# Nanobody design against a Trm112 family protein

The target is a Trm112 family protein from Candidatus Nitrosotenuis sp.

Target sequence: MNKKMMDMLVCPIDKHFPLELIEIKSKQDIVMEGALFCVKCARFYPIIEEIPIMLPDELRDKKQDMDFLKNNKNTLPQKIIKDAKPWHL

Starting nanobody, numbered sequentially along the chain: QVQLVESGGGLVQPRGSLRLSCAASGFTFSIVNMSWYRQAPGKEREMVSTIGIDSDRTNYSDSVKGRFTISRDNAKNTVYLHMNSLKPEDTAVYYCNAQGLRENPWGQGTQVTVSS

This is the structural model for those sequences.
């Protein structure tokens, strides 16, 4: 994901702006792995292979999302790991 | 500037088929969920279908499930709605819209009229 997209993105659920960006792996202006977080509804959206997974809950893949959280447990903030929607560890 | 341009509407007989297109510009199309909505005269705009950024994630309203298919072509910045088994109740102006954009204008829409 190019970081410039942060000026254009809102939470797909509640339209909140700005989203919080958490970078796990980046190269210059490109976030390769990370997360977007909505402080209003407490939803997180993984960034995997440069692609933010900004889907409504019914289109989310729970297994993929839980694996993402487990793999990044020590890197992501506790508000995501412990308390985020639609699911958390 | 976010722009959404719908096309492919027209007059069709019941049980007919149409393919709608929505050309998008002014944003990174491949990272945005796309939806189709419709508005019949005197009714509120309603969601018809949504497609995720991975084309395998789709959702449909109950009124169109099994008859309509949403798809996208990220190389062409285009989302499609394939409409089969059309009914007079499907008569509406159809709009596409993006989810998760800060600027999110509606396009002109495309008229679909199913004759009775």
């Amino acid at each position: 994901m190019n970081k410039k997209m942060m000026d254009m993105l809102v939470c797909p659920i509640d339209k909140h702006f700005p989203l919080e960006l958490i970078e796990i792996k980046s190269k210059q202006d490109i976030v390769m792995e990370g997360a977007l977080f909505c402080v209003k509804c407490a939803r997180f959206y993984p960034i995997i292979e440069e692609i933010p997974i900004m889907l409504p809950d019914e289109l989310r893949d729970k297994k993929q999302d839980m694996d993402f959280l487990k793999n990044n447990k020590n890197t992501l903030p506790q508000k995501i790991i412990k308390d985020a929607k639609p699911w958390h560890l | 500037q976010v722009q959404l341009v719908e096309s492919g509407g027209g007059l069709v007989q019941p049980r007919g088929s149409l393919r709608l297109s929505c050309a998008a510009s002014g944003f990174t199309f491949s990272i945005v969920n796309m939806s189709w909505y419709r508005q019949a005269p005197g009714k509120e705009r309603e969601m018809v279908s949504t497609i995720g950024i991975d084309s395998d994630r789709t959702n449909y309203s109950d009124s169109v499930k099994g008859r309509f298919t949403i798809s996208r072509d990220n190389a062409k910045n285009t989302v499609y709605l394939h409409m089969n088994s059309l009914k007079p109740e499907d008569t509406a102006v159809y709009y596409c819209n993006a989810q998760g954009l800060r600027e999110n204008p509606w396009g002109q829409g495309t008229q679909v009229t199913v004759s009775s």

All structures and effects described here are computed predictions, not measurements.

## Round 1

Isoleucine in place of the binder's Val32, serine in place of Asp56 and tryptophan in place of Thr58 — call: better predicted binding. The starting nanobody cannot be placed reliably on the target, but this variant can. Ile32 in CDR1 grazes target Leu9. In CDR2, Trp58 brushes target Leu59 and Ser56 finds no lasting partner. Such light contacts explain little, and no mutation can be credited alone. All three carry forward as the reference.

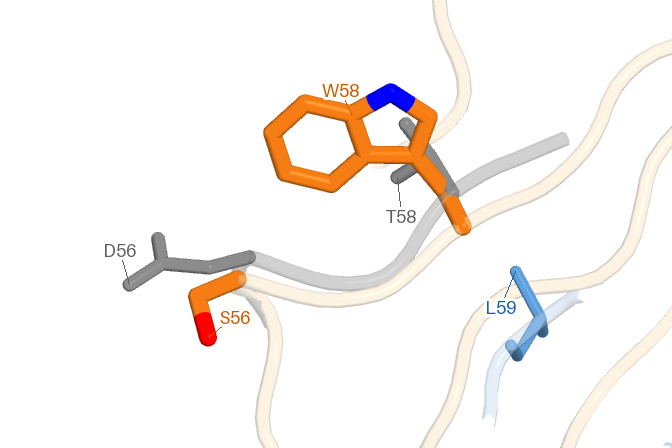
Tryptophan in place of Thr58 and serine in place of Asp56 near target Leu59, with old side chains gray, new ones orange and target residues blue. Dashes in these pictures mark polar contacts in a single prediction; some don't hold up in repeat predictions, and the text doesn't count them.

## Round 2

With glutamate in place of Ile32, leucine in place of Arg57 and tyrosine in place of Gly100, predicted binding falls sharply. In the reference, binder Arg57 (CDR2) lies against target Leu55, forms a salt bridge with Asp61 and hydrogen-bonds to Gln64. Binder Gly100 (CDR3) pairs backbone to backbone with target Val10. The variant has no dependable placement. Losing the arginine, enlarging the glycine or putting a charge near target Leu9 could each contribute.

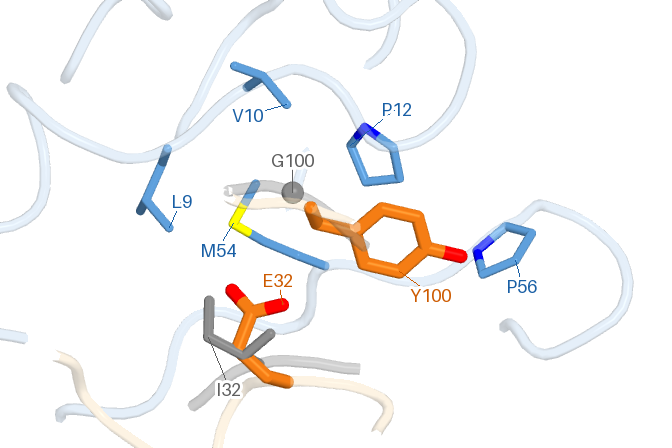
Tyrosine in place of Gly100 and glutamate in place of Ile32, with target Leu9, Val10, Pro12, Met54 and Pro56.

## Round 3

The change to tyrosine in place of Leu101 is predicted to hurt binding. This CDR3 leucine rests against Met8 in a target helix, whereas the tyrosine variant's position is uncertain. A rigid ring with a polar tip may suit the methionine less well than a compact aliphatic group.

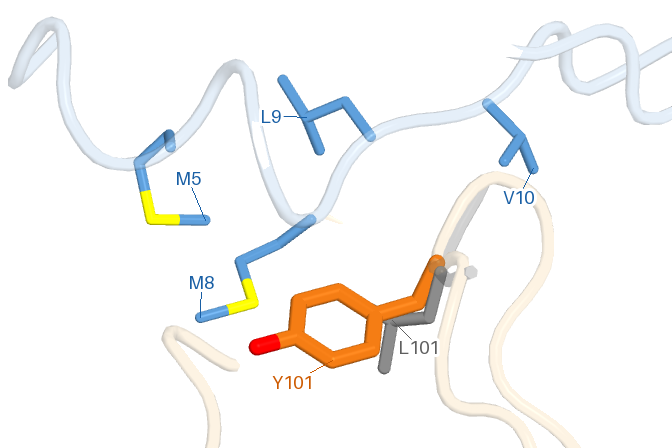
Tyrosine in place of Leu101, with target Met5, Met8, Leu9 and Val10.

## Round 4

Once arginine is introduced in place of Gly100, the modelled interaction between binder and target weakens greatly. The glycine's backbone hydrogen bond to target Val10 gives way to an unresolved docking. Backbone pairing brings two chains close together, probably leaving little room for a long, charged side chain.

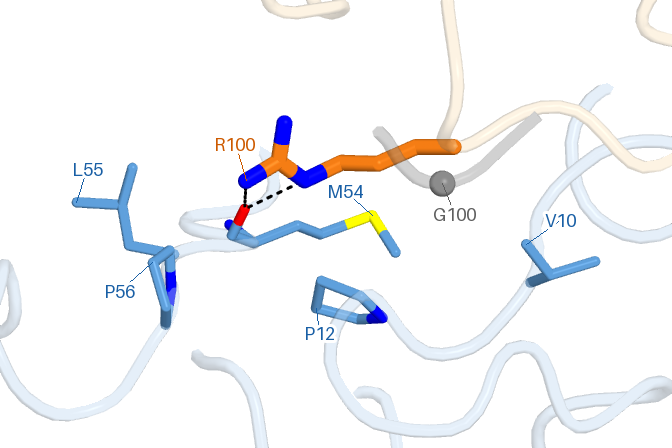
Arginine in place of Gly100, with target Val10, Pro12, Met54, Leu55 and Pro56.

## Round 5

Isoleucine in place of Thr28 — call: worse predicted binding. The CDR1 threonine sits against target Met5, and with isoleucine the complex no longer settles. A more hydrophobic residue might seem a good match for methionine, so the contacts do not explain this loss.

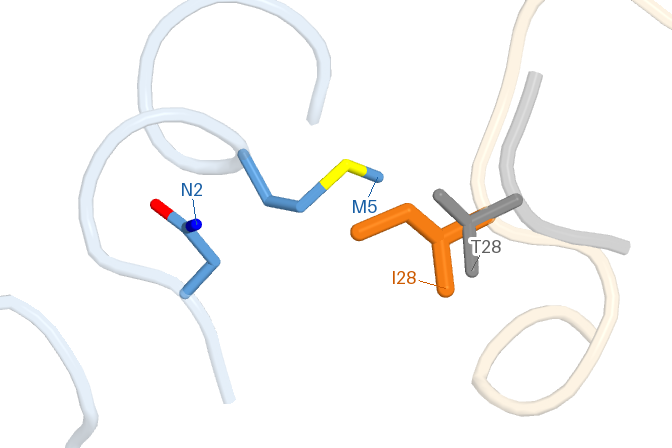
Isoleucine in place of Thr28, with target Asn2 and Met5.

## Round 6

With serine in place of Gly52 and isoleucine in place of Gln99, predicted binding rises substantially. In CDR2, Gly52 only skims target Leu55 and Leu59, while Ser52 nestles against Leu55. In CDR3, Gln99 grazes target Pro56, while Ile99 leans on Pro12. Binder Thr28 leaves target Met5, and binder Arg57 leaves target Leu55.

Both mutations plausibly improve the fit to nonpolar surface, though their shares cannot be separated. The pair joins the reference.

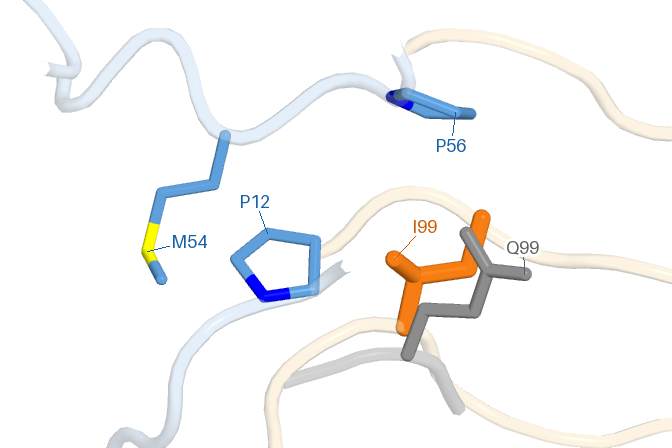
Isoleucine in place of Gln99, with target Pro12, Met54 and Pro56.

## Round 7

The change to leucine in place of Ser52 is predicted to hurt binding badly. Leucine still meets target Leu55, but binder Asn33 loses its contact with that residue. Binder Arg57 also loses its hydrogen bond to the backbone of target Leu59 and its packing against Asp61. The larger side chain seems to displace its neighbours.

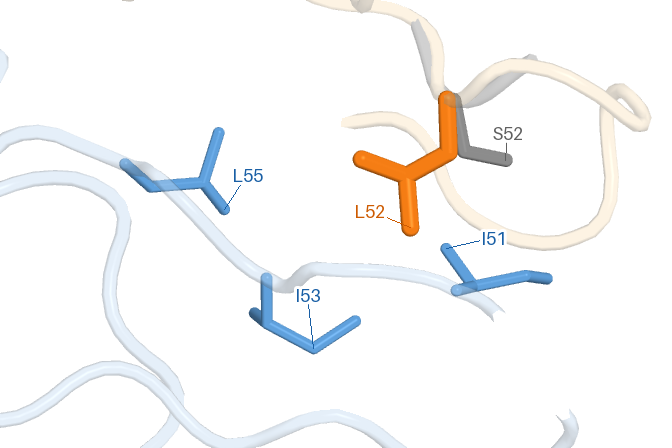
Leucine in place of Ser52, with the old binder laid onto the new pose beside target Ile51, Ile53 and Leu55.

## Round 8

Once tyrosine is introduced in place of Arg57, the computed interaction weakens markedly. The arginine hydrogen-bonds to the backbone of target Leu59 and Arg60 and lies along Leu59 and Asp61. Tyrosine covers target Leu55 and Leu59 but makes neither bond. Binder Ile31 also parts from target Pro52, and binder Ser52 from target Leu55. This patch appears to favor arginine's hydrogen-bond donors and positive charge over extra nonpolar contact.

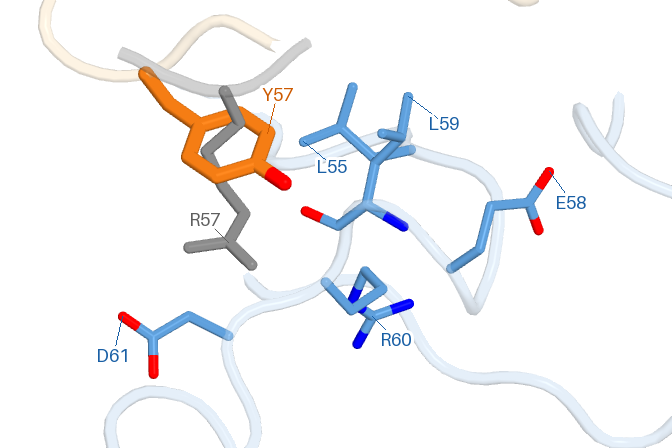
Tyrosine in place of Arg57, with target Leu55, Glu58, Leu59, Arg60 and Asp61.

## Round 9

Methionine in place of Asn33 — call: far worse predicted binding. The CDR1 asparagine hydrogen-bonds to the backbone of target Met54 and sits against Leu55. With methionine, no reliable arrangement emerges. Even among hydrophobic side chains the target's backbone offers polar groups, and a short amide probably satisfies one in a way methionine cannot.

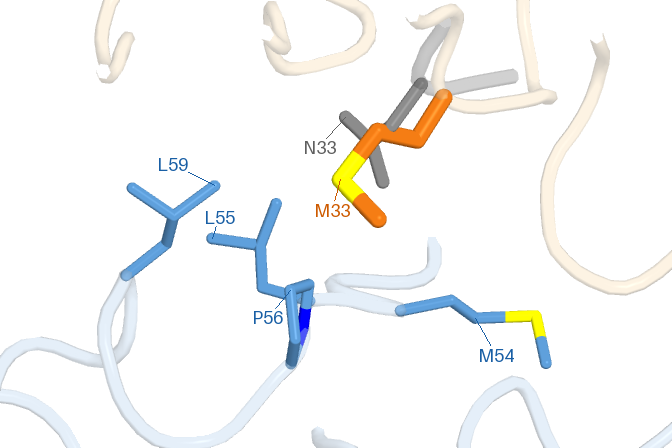
Methionine in place of Asn33, with target Met54, Leu55, Pro56 and Leu59.

## Round 10

With glycine in place of Ile31, threonine in place of Arg57 and serine in place of Arg102, predicted binding drops steeply. In the reference, binder Ile31 (CDR1) contacts target Met5 and Pro52. Binder Arg102 (CDR3) pairs its backbone with that of target Met8 and stretches over Met8, Val10 and Phe17. Shortening both, along with the hydrogen-bonding Arg57, leaves the docking uncertain. Lost surface is a likely cause, but the cost of each mutation is unknown.

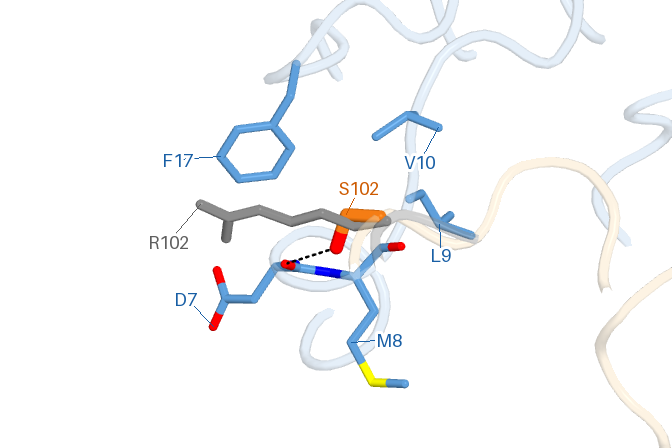
Serine in place of Arg102, with target Asp7, Met8, Leu9, Val10 and Phe17.

## Round 11

The change to methionine in place of Phe27 is predicted to hurt binding severely. The phenylalanine has only a glancing contact with target Met8, and methionine keeps no consistent contact. That hardly accounts for so large a loss. The ring may instead support the shape of CDR1, as it often does in antibody domains.

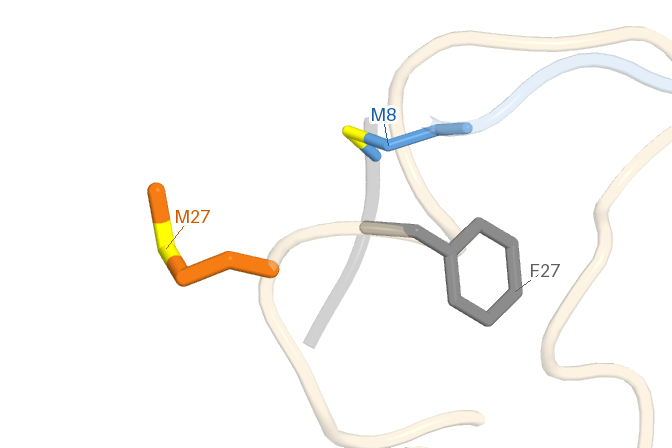
Methionine in place of Phe27, with target Met8.

## Round 12

Once lysine is introduced in place of Ser52, the predicted interaction weakens. Lysine keeps the contact with target Leu55, but binder Arg57 again loses its hydrogen bond to the backbone of target Leu59. The penalty is smaller than with leucine, perhaps because a flexible, unbranched chain is easier to accommodate. Both results suggest that this position needs to stay small.

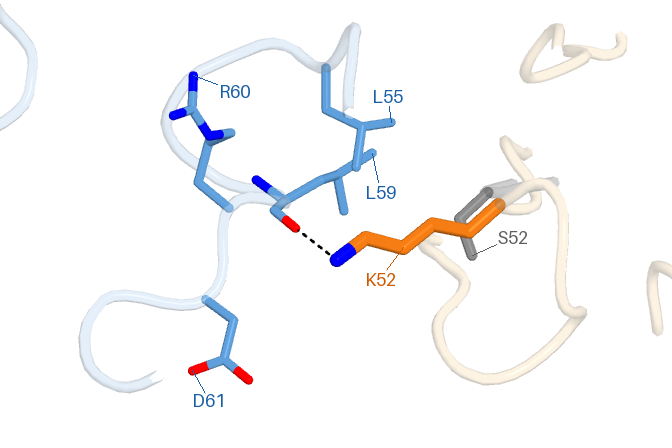
Lysine in place of Ser52, with target Leu55, Leu59, Arg60 and Asp61.

## Round 13

Tryptophan in place of Gly100 — call: much worse predicted binding. The reference's backbone pairing with target Val10 is replaced by an ill-defined complex. A neutral aromatic residue fares as poorly as arginine, which points to bulk, or a need for glycine's backbone flexibility, more than to charge.

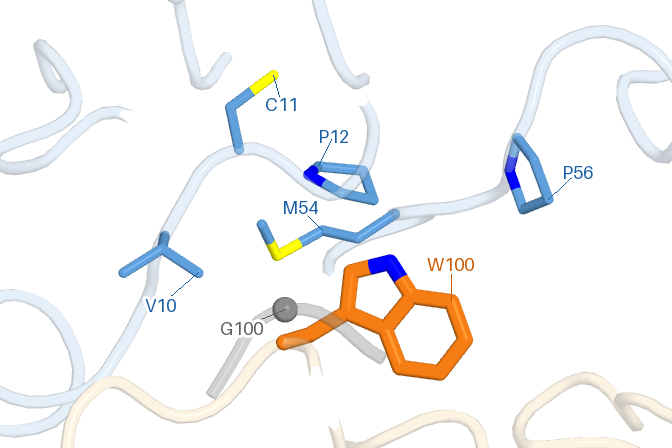
Tryptophan in place of Gly100, with target Val10, Cys11, Pro12, Met54 and Pro56.

## Round 14

With arginine in place of Asn33, phenylalanine in place of Arg57 and lysine in place of Asn59, predicted binding falls a long way. The variant cannot be positioned with confidence. It replaces the binder side chains that bond to the target backbone at Met54, Leu59 and Arg60, as well as the CDR2 asparagine lying against target Leu59. The loss fits the single mutations at positions 33 and 57, but says little about lysine itself.

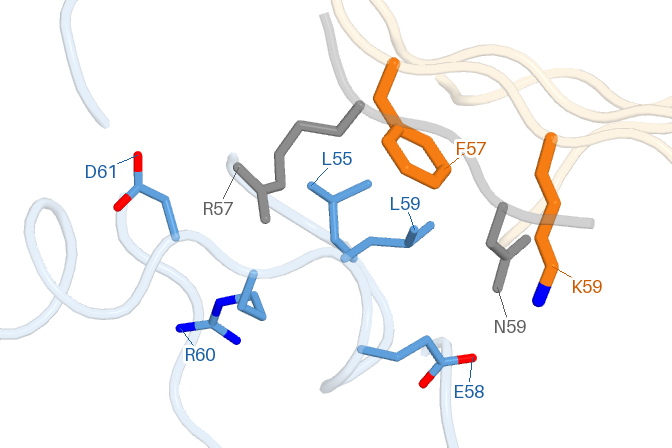
Phenylalanine in place of Arg57 and lysine in place of Asn59, with target Leu55, Glu58, Leu59, Arg60 and Asp61.

## Round 15

The change to leucine in place of Ile99 is predicted to help binding. The side chain trades target Pro12 for Pro56. Binder Asn59 gains a hydrogen bond to target Glu58, and binder Arg102 one to the backbone of target Asp7. Meanwhile, binder Ile31 loses target Pro52 and binder Leu101 loses target Met8.

Leucine and isoleucine are alike in size and hydrophobicity, so the gain probably comes from shape, with the branch farther from the backbone. Leu99 enters the reference.

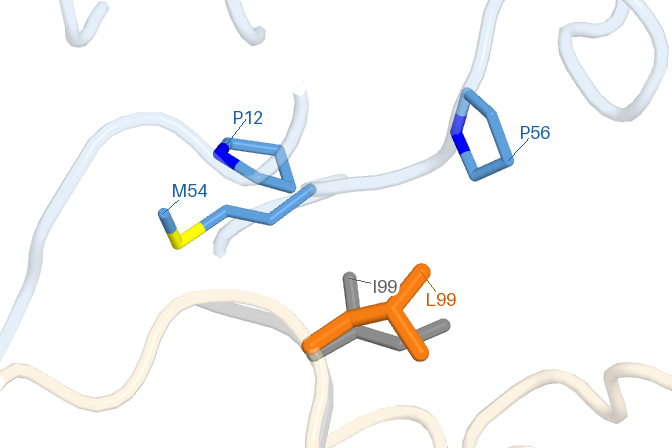
Leucine in place of Ile99, with target Pro12, Met54 and Pro56.

## Round 16

Once tyrosine is introduced in place of Asn33 and glycine in place of Leu99, the modelled interaction weakens. Tyr33 gives up the hydrogen bond to target Met54 but spreads over Pro12, Leu55 and Pro56, while Gly99 makes no stable contact. Binder Ile31 and Leu101 regain target Pro52 and Met8, respectively. Binder Ile53 loses target Ile51, and binder Arg102 loses its bond to target Asp7. The ring may partly fill the space left by leucine without making up for the lost bonds.

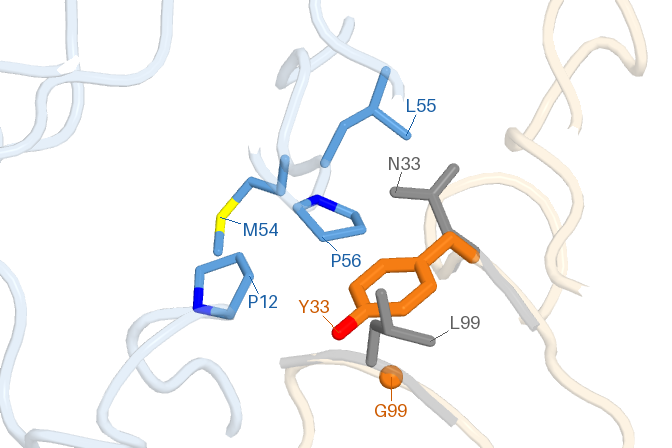
Tyrosine in place of Asn33 and glycine in place of Leu99, with target Pro12, Met54, Leu55 and Pro56.

## Round 17

Phenylalanine in place of Asn59 and asparagine in place of Gly100 — call: far worse predicted binding. Phe59 loses the hydrogen bond to target Glu58 and only brushes target Leu59. Asn100 keeps the backbone bond to target Val10 and adds contact with Pro12 and Met54. The binder shifts, however, pulling its Asn33 off target Leu55 and breaking its Arg102 bond to target Asp7. Either mutation could be responsible.

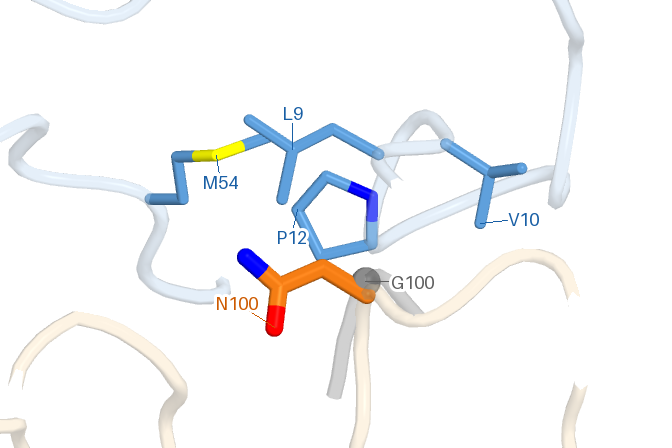
Asparagine in place of Gly100, with target Leu9, Val10, Pro12 and Met54.

## Round 18

With threonine in place of Ile53, predicted binding rises. Both side chains rest against target Ile51 from CDR2. Binder Ile31 recovers target Pro52, while the hydrogen bonds from binder Asn59 to target Glu58 and from binder Arg102 to target Asp7 disappear. The contacts give no clear reason for the gain, though a smaller branched residue may let the loops sit more comfortably. Thr53 joins the reference.

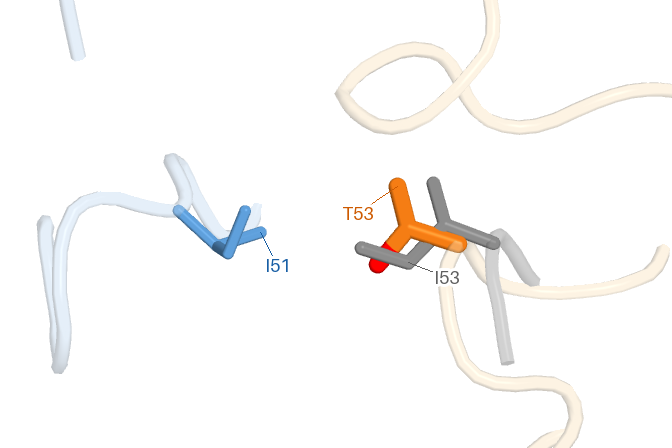
Threonine in place of Ile53, with target Ile51.

## Round 19

The change to isoleucine in place of Asn33 and phenylalanine in place of Gly100 is predicted to hurt binding greatly. Ile33 cannot form the side-chain hydrogen bond and merely skims target Met54 and Leu55. Phe100 retains the backbone bond to target Val10 and reaches Pro12 and Met54. Binder Leu101 returns to target Met8, but binder Ser52, Asn59 and Leu99 lose target Leu55, Leu59 and Pro56, respectively. The added contacts seem to come at the expense of the wider fit, so the reference stays.

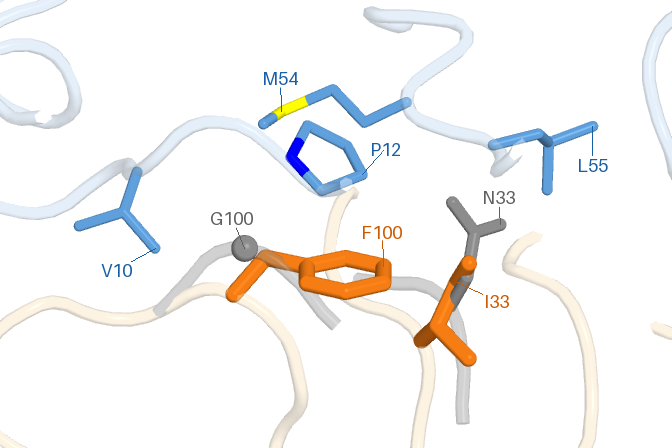
Phenylalanine in place of Gly100 and isoleucine in place of Asn33, with target Val10, Pro12, Met54 and Leu55.

## The final design

The best design is the reference from round 18, which differs from the start by Ile32, Ser52, Thr53, Ser56, Trp58 and Leu99. Its interface is modelled with confidence, and its predicted binding is far better than that of the starting nanobody.

Final sequence: QVQLVESGGGLVQPRGSLRLSCAASGFTFSIINMSWYRQAPGKEREMVSTISTDSSRWNYSDSVKGRFTISRDNAKNTVYLHMNSLKPEDTAVYYCNALGLRENPWGQGTQVTVSS

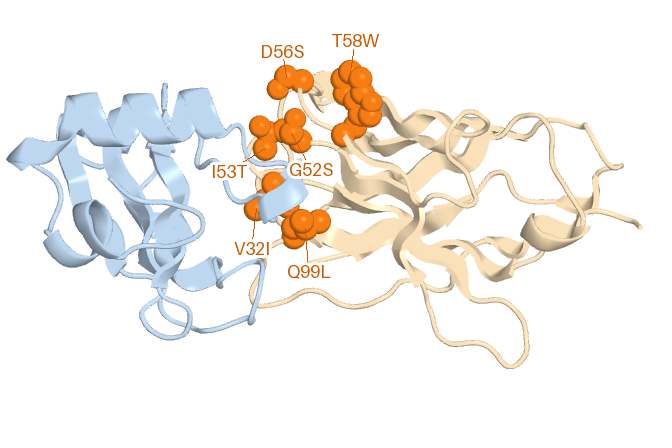
The whole final complex, with the target pale blue, the binder pale orange and side chains that differ from the start as orange spheres.

## What this target wants from a binder

The predictions favor close nonpolar packing held in register by hydrogen bonds to the target's backbone. Those bonds come from binder Asn33, a short amide reaching target Met54; binder Arg57, which reaches target Leu59 and Arg60 and forms a salt bridge with Asp61; and the main chain of binder Gly100 and Arg102, paired with target Val10 and Met8. The long Arg102 side chain also covers target Met8, Val10 and Phe17.

For packing, the models favor small binder residues in CDR2: Ser52 against target Leu55 and Thr53 against target Ile51, with Thr50 and Asn59 beside target Leu59. Aliphatic side chains complete the surface, binder Leu99 on target Pro56 and binder Ile31 on target Met5 and Pro52.

The predictions argue against adding a side chain at binder position 100, enlarging Ser52, or trading the hydrogen bonds of Asn33 and Arg57 for hydrophobic bulk. They also favor keeping binder Phe27, Thr28 and Leu101, although none is a main contact in the final model.